# Reshaping a helical minibinder against a DUF1934 protein

A phenylalanine projects from a loop of the target, a DUF1934 domain-containing protein from a Clostridiaceae bacterium, and the starting 94-residue minibinder surrounds it with nonpolar side chains.

Target sequence: MKKENVSNTMNKSQQVIIHIISEQWVTGQVLEPMKFMTTGLLTHDEKNDEWTVSYDESEATGMTGTKTSLRLTKDGHVHFIRTGSVQMDVLFESGNHFLSQMETPFGLLDISILTNEVKGNLSEQGGELSLGYSLNVPQQEKISTKLNLTVAPKT

Starting binder: EEEDLSEAFRGFLKKFSEKQRKLIKKLYRLIKKIRKSGKNDEELRKEILKVVKKNFNEDTLKKMKKQVFKSGNPYLIIIFLAFLKFVKEVKKEE

That residue is target F106, enclosed by binder F9, F12, I24, I31, I79, F83 and F86. Binder helix 5 also lies across the target's strands, while helix 4 reaches target V26 and E141. All structures here are computed, and each binding outcome reflects how a structure prediction model rates the variant's interface, not a measurement. Each variant is built on and compared with the reference, the best design so far.

## 1. F9M/F83Y

F9M/F83Y is predicted to impair binding. In binder helix 1, M9 still touches target P105 and F106, and Y83 in helix 5 stays against F106. Binder F86, however, loses F106, while binder K14 gains a salt bridge to target E59. A flexible methionine or an added hydroxyl may loosen the nonpolar enclosure, but the two effects cannot be separated. The starting design remains the reference.

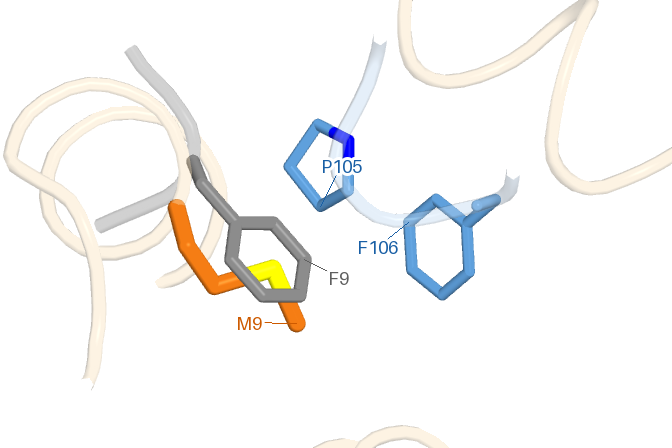
F9M beside target P105 and F106, with the old side chain gray, the new one orange and target residues blue. Each close-up shows one of several predicted models, with close polar atoms joined by dashes; the text goes by what most predictions agree on, which may be fewer bonds.

## 2. Y75Q/F83W

With Y75Q/F83W, predicted binding is essentially unchanged. Binder Y75, early in helix 5, lies against target M63, R82, V86, M88 and M102 and hydrogen-bonds to R82. Glutamine keeps only M63 and V86, while binder W83 maintains the contact with target F106. The tyrosine's broad footprint may contribute less than it appears to, unless tryptophan compensates. Neither change is kept.

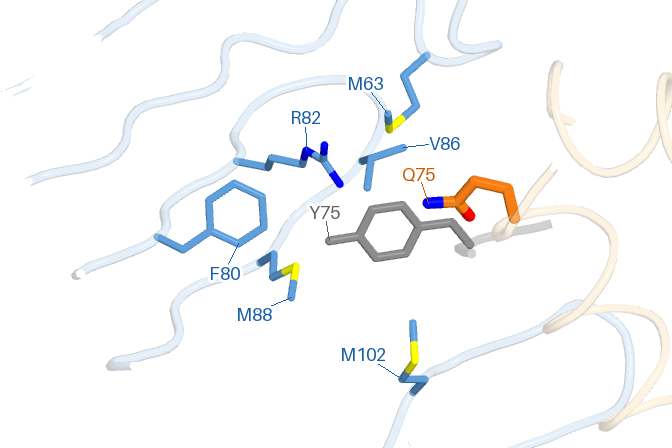
Y75Q among target M63, R82, V86, M88 and M102.

## 3. I31V/F86M

I31V/F86M is predicted to leave binding about where it was. Both binder positions, in helices 2 and 5, still meet target F106. Binder F12 loses that ring as binder Y28 gains it, and binder R35 adds a salt bridge to target E103 and a contact with G107. The enclosure seems able to rearrange around these nonpolar replacements. The reference stays.

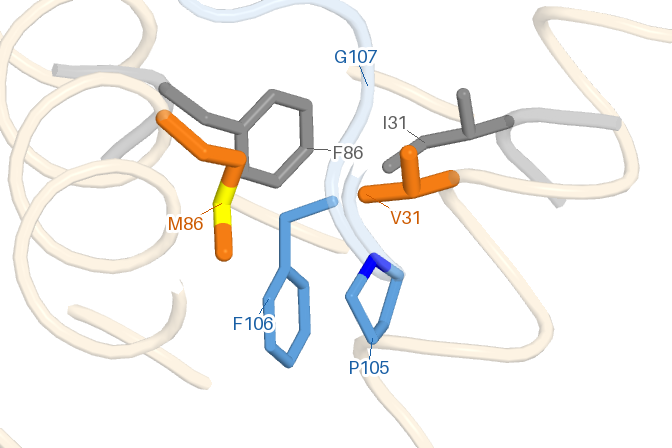
I31V and F86M around target P105, F106 and G107.

## 4. A82W

A82W is predicted to destabilize the complex severely. In the reference, the methyl group of binder A82 fits against target T104 and L109. With tryptophan, the binder cannot be placed reliably, so there are no new contacts to interpret. Helix 5 probably runs too close to the target here to admit an indole ring. Alanine is retained.

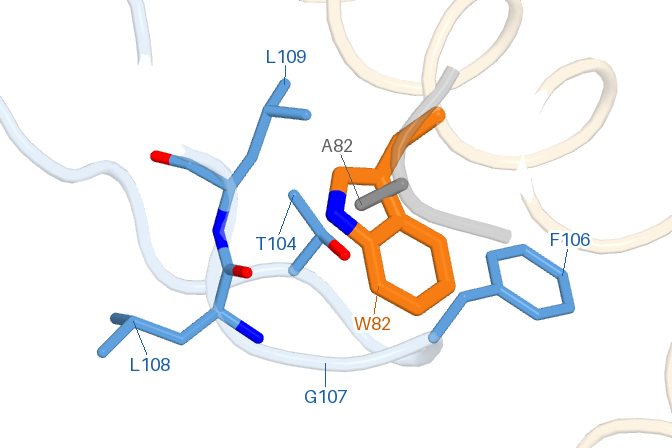
A82W near target T104, F106 and L109.

## 5. Y28F

Y28F has no appreciable effect on predicted binding. Either ring at this helix 2 position rests on target P105. Aromatic faces pair well with proline, and the result suggests that the hydroxyl adds little. The reference keeps Y28.

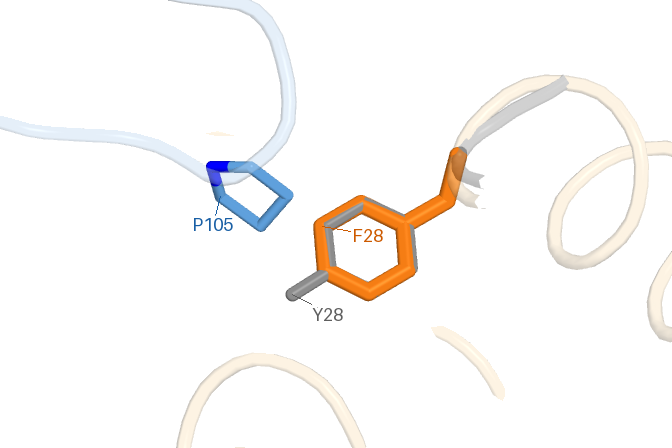
Y28F at target P105, with the old binder superimposed on the new pose.

## 6. S6P/F83V

Predicted binding is weaker with S6P/F83V. Binder S6, in a loop, only grazes target S85, and proline makes no lasting contact. Binder V83 still reaches target F106, but binder F12 loses it, while binder K85 picks up target L109. Valine may cover F106 less fully than an aromatic ring, although proline's backbone constraint could also matter. Both changes are dropped.

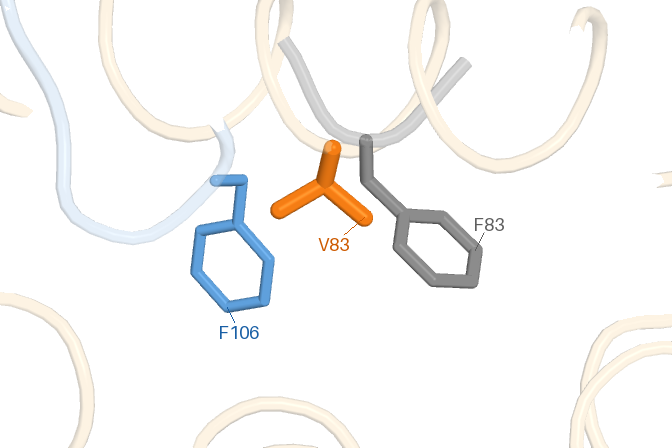
F83V next to target F106.

## 7. E7P/L81Y

E7P/L81Y is predicted to stabilize the complex. In helix 5, binder L81 touches target V137, Q140 and E141. Tyrosine keeps V137 and Q140, reaches I143 and hydrogen-bonds to the E141 backbone, a plausible match for a nonpolar patch with a polar edge.

In helix 1, binder P7 keeps the glutamate's contact with target T64 and adds S85, perhaps by steadying the start of the helix. Binder A8 gains a backbone-to-backbone hydrogen bond with target G62, binder N73 meets target M34, and binder K85 bonds to the backbone of target L108. Neither change can be credited alone, and both enter the new reference.

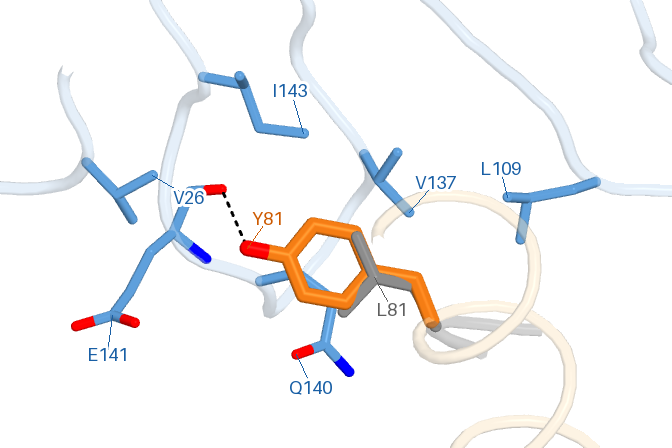
L81Y with target V137, Q140, E141 and I143.

## 8. F83W

F83W on its own leaves predicted binding about the same. Tryptophan contacts target F106 as phenylalanine does. Binder P7 loses target S85 and binder K88 loses a hydrogen bond to target Q139, at no evident cost. Position 83 apparently has room for a larger ring, unlike neighboring position 82, but gains nothing from it. F83 stays.

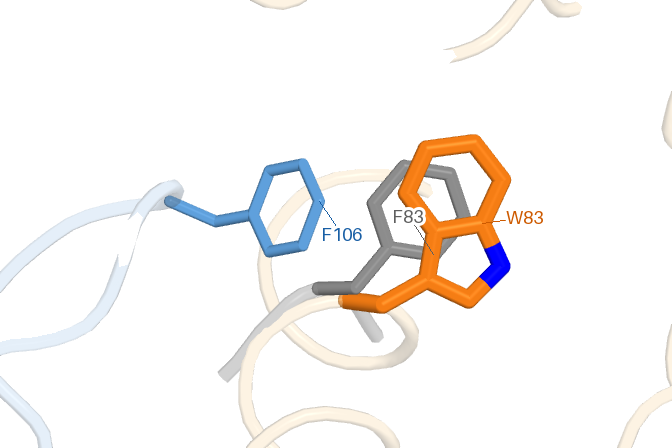
F83W against target F106.

## 9. Y81W/L84F

Y81W/L84F sharply reduces predicted binding. Binder W81 retains target V137 and Q140 but loses I143 and the bond to the E141 backbone. One turn along, binder F84 presses on target Q140, which leucine only skims. The hydrogen bonds from binder K85 and K88 disappear, as does the contact of binder F12 with target F106. Two enlarged side chains may crowd the target loop around Q140. The variant is set aside.

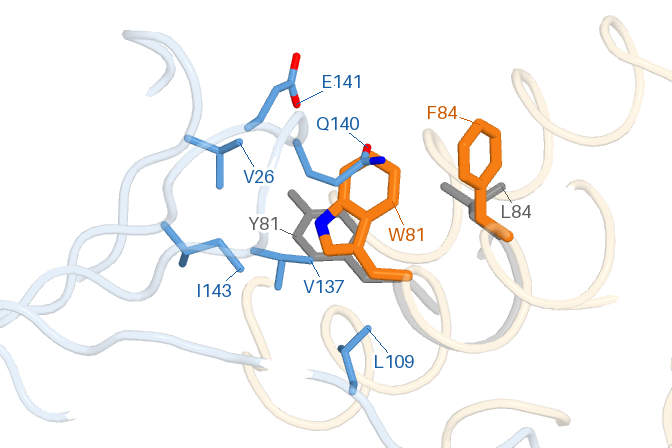
Y81W and L84F facing target V137, Q140, E141 and I143.

## 10. I78V/Y81H

For I78V/Y81H, predicted binding is much weaker. Binder V78 keeps target M102 and L135 and adds I111. Binder H81 keeps target V137, Q140 and I143 but lacks the E141 backbone bond. The binder also shifts, giving up its hydrogen bonds to target G62 and R82 and its contact with M34. Shortening two side chains on the same helix face may force it to settle differently. The reference is unaltered.

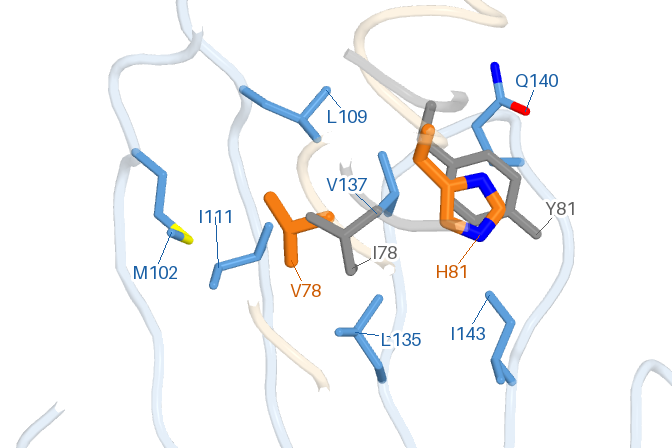
Y81H and I78V among target M102, I111, L135, V137, Q140 and I143.

## 11. P74T/Y81R

P74T/Y81R is predicted to destabilize the complex. Binder T74 hydrogen-bonds to target Q24, where proline simply rests against it. Binder R81 preserves the tyrosine's contacts, including the bond to the target E141 backbone, and bonds through its own backbone to Q140. Binder F69 and L84 gain contacts nearby, but links to target T64, G62 and M34 are lost. The E141 bond is therefore no guarantee, and losing proline's rigidity may also contribute. Neither change is adopted.

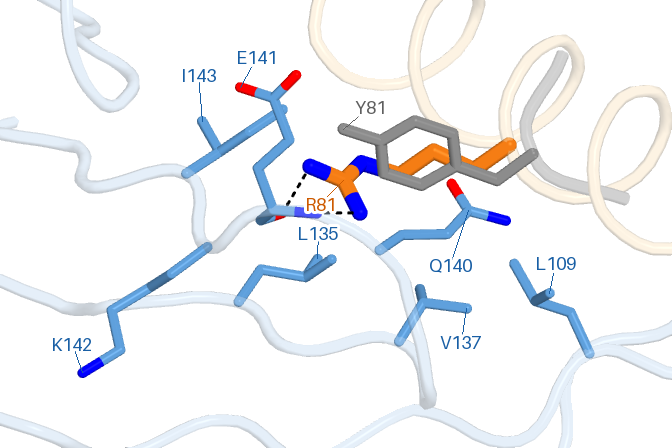
Y81R alongside target V137, Q140, E141 and I143.

## 12. K70Y/L84F

K70Y/L84F is predicted to impair binding greatly. Binder position 70, in helix 4, only brushes target E32 with either side chain. Binder F84 again leans on target Q140, while binder F12, N73 and A82 lose target F106, M34 and L109, respectively. L84F now appears in two large setbacks, which makes it the likelier cause, though neither variant isolates it. K70 and L84 remain.

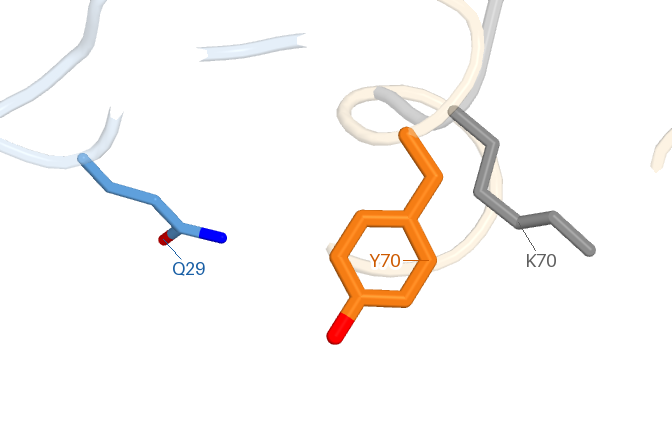
K70Y shown with target Q29.

## 13. F69Y

F69Y is predicted to improve binding. The helix 4 ring stays on target V26, and its new hydroxyl hydrogen-bonds to target E141. Binder I78 also gains target I143, whereas binder Y75 loses target M88 and R82, including the hydrogen bond. As this is a single change, the gain belongs to F69Y, probably because it offers the glutamate a donor while preserving the nonpolar contact. This variant becomes the reference.

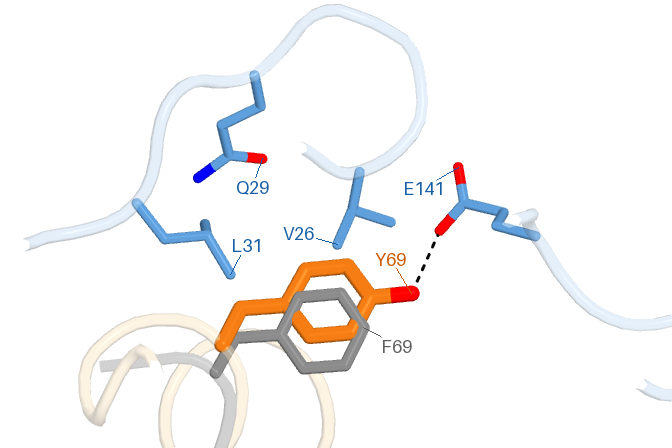
F69Y with target V26, Q29, L31 and E141.

## 14. A8L/E42K

Predicted binding holds roughly steady with A8L/E42K. Binder L8 reaches target V86 but gives up the backbone bond that A8 makes with target G62. Binder position 42, in helix 3, has no persistent target contact with either charge. Binder Y75 trades target V86 and M102 for M88 and the R82 hydrogen bond. These exchanges appear to cancel, and the changes are not carried forward.

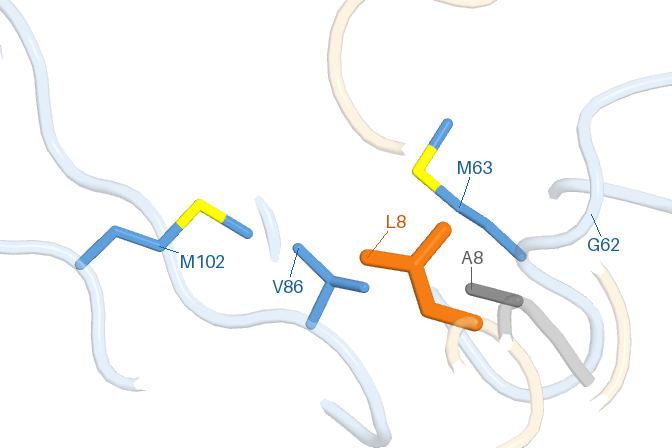
A8L near target G62, M63, V86 and M102.

## 15. I78A/K88L

I78A/K88L weakens predicted binding. Binder I78 contacts I111, L135 and I143 on the target's strands, whereas alanine touches only M102. Binder K88 has a marginal contact with target Q139, and leucine has no consistent partner. Binder I79 gains target M102, but binder A8, I31 and N73 lose contacts. An underfilled hydrophobic patch is the likeliest explanation, although K88L may share in it. The reference stands.

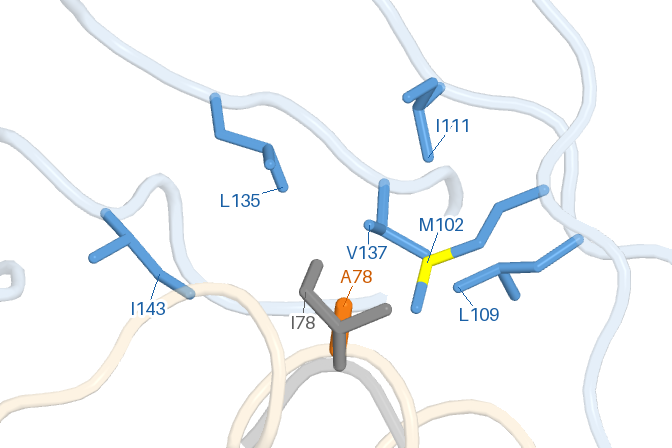
I78A over target M102, I111, L135 and I143.

## 16. P7Y/K70Y

With P7Y/K70Y, predicted binding is reduced. Binder Y7 lies against target S85 in place of the proline's partner, T64. Binder Y70 loses even the lysine's glancing contact with target E32, and binder N73 parts from target M34. Proline may help shape the start of helix 1, but these small contact differences do not clearly explain the result. Both changes are discarded.

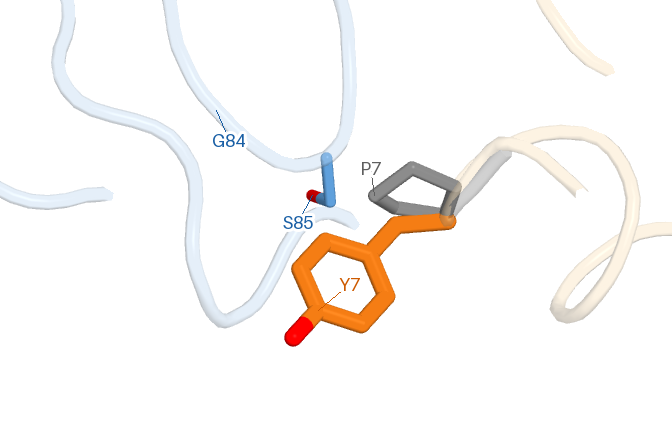
P7Y by target G84 and S85, with the old binder superimposed on the new pose.

## 17. Y28D/Y75F

Y28D/Y75F is predicted to make the complex less stable. Binder D28 scarcely reaches target P105, and binder F75 moves from the tyrosine's partners, target V86 and M102, to M88 and L135. Earlier variants tolerate phenylalanine at 28 and glutamine at 75, so replacing the ring beside P105 with a short, charged group is the more plausible cause, though unproven. Both tyrosines are retained.

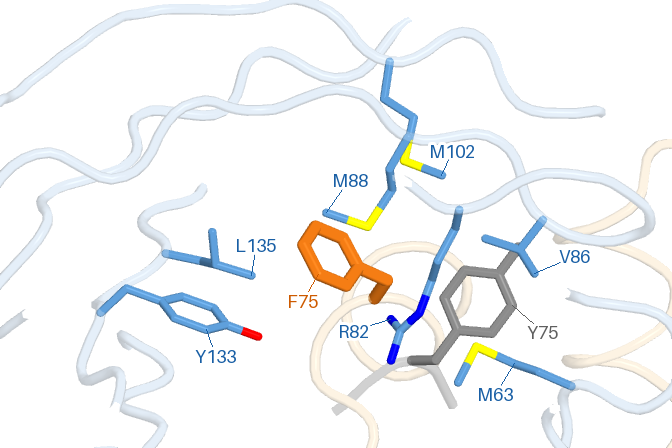
Y75F amid target V86, M88, M102 and L135.

## 18. F12L/I78L

Predicted binding is stronger with F12L/I78L. Binder L78 keeps target I111, L135 and I143 and adds M102 and L109. Leucine is the same size as isoleucine but branches farther from the backbone, which may spread it better across this patch and also suits a helix.

In helix 1, binder L12 no longer holds the phenylalanine's contact with target F106. Meanwhile, binder R10 forms a salt bridge with target E59, binder R35 bonds to the target P105 backbone, and binder I79 gains target M102. The contacts point to I78L, but F12L could enable the wider adjustment. Both are kept.

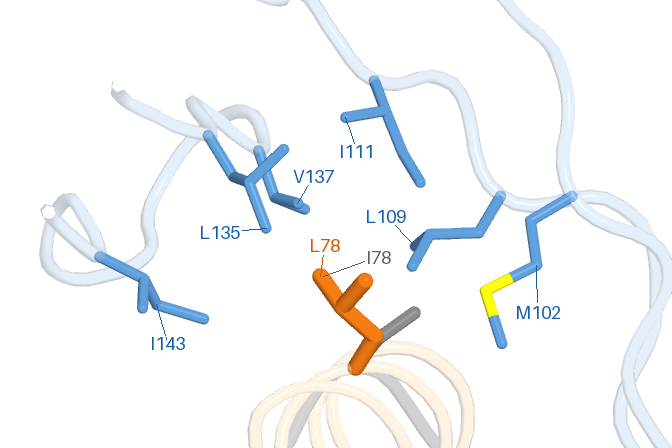
I78L with target M102, L109, I111, L135 and I143.

## The final design

The best design overall is variant 18, which carries E7P/F12L/F69Y/I78L/L81Y relative to the start. Its predicted binding is much stronger than that of the starting binder, and its interface is modelled with confidence.

Final binder: EEEDLSPAFRGLLKKFSEKQRKLIKKLYRLIKKIRKSGKNDEELRKEILKVVKKNFNEDTLKKMKKQVYKSGNPYLILIFYAFLKFVKEVKKEE

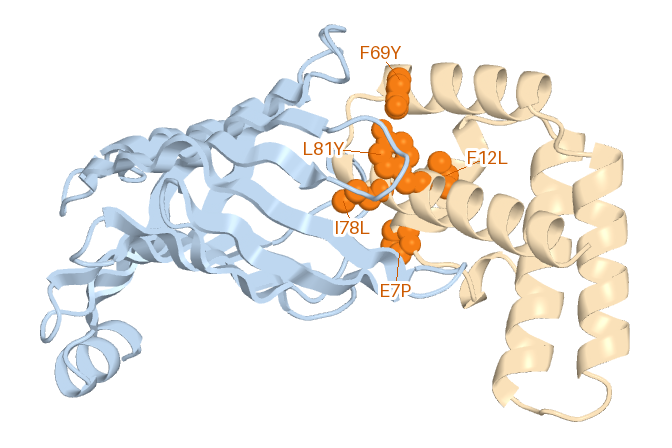
The whole final complex, with the target pale blue, the binder pale orange and side chains that differ from the start as orange spheres.

## What this target wants from a binder

The predictions favor a helix fitted closely to the target's hydrophobic strands. Leucine at binder 78 spans target M102, L109, I111, L135 and I143, and alanine at binder 82 suits the tight approach to target T104 and L109. Beside them, tyrosines at binder 69 and 81 combine nonpolar contact with hydrogen bonds to the side chain and backbone of target E141, which also forms a salt bridge with binder K65.

Around target P105 and F106, the predictions favor a nonpolar enclosure from binder 9, 24, 28, 31, 79, 83 and 86. It accepts some variation, including phenylalanine at 28 and tryptophan at 83, and does not require a ring at 12. At the edge of the site, binder P7 and A8 accompany a backbone bond to target G62, while the bond from binder Y75 to target R82 appears dispensable.

The clearest thing to avoid is a bulky residue such as tryptophan at binder 82. With less certainty, because they come from paired changes, the predictions also disfavor smaller side chains at 78, tryptophan, histidine or arginine at 81, phenylalanine at 84 and aspartate at 28.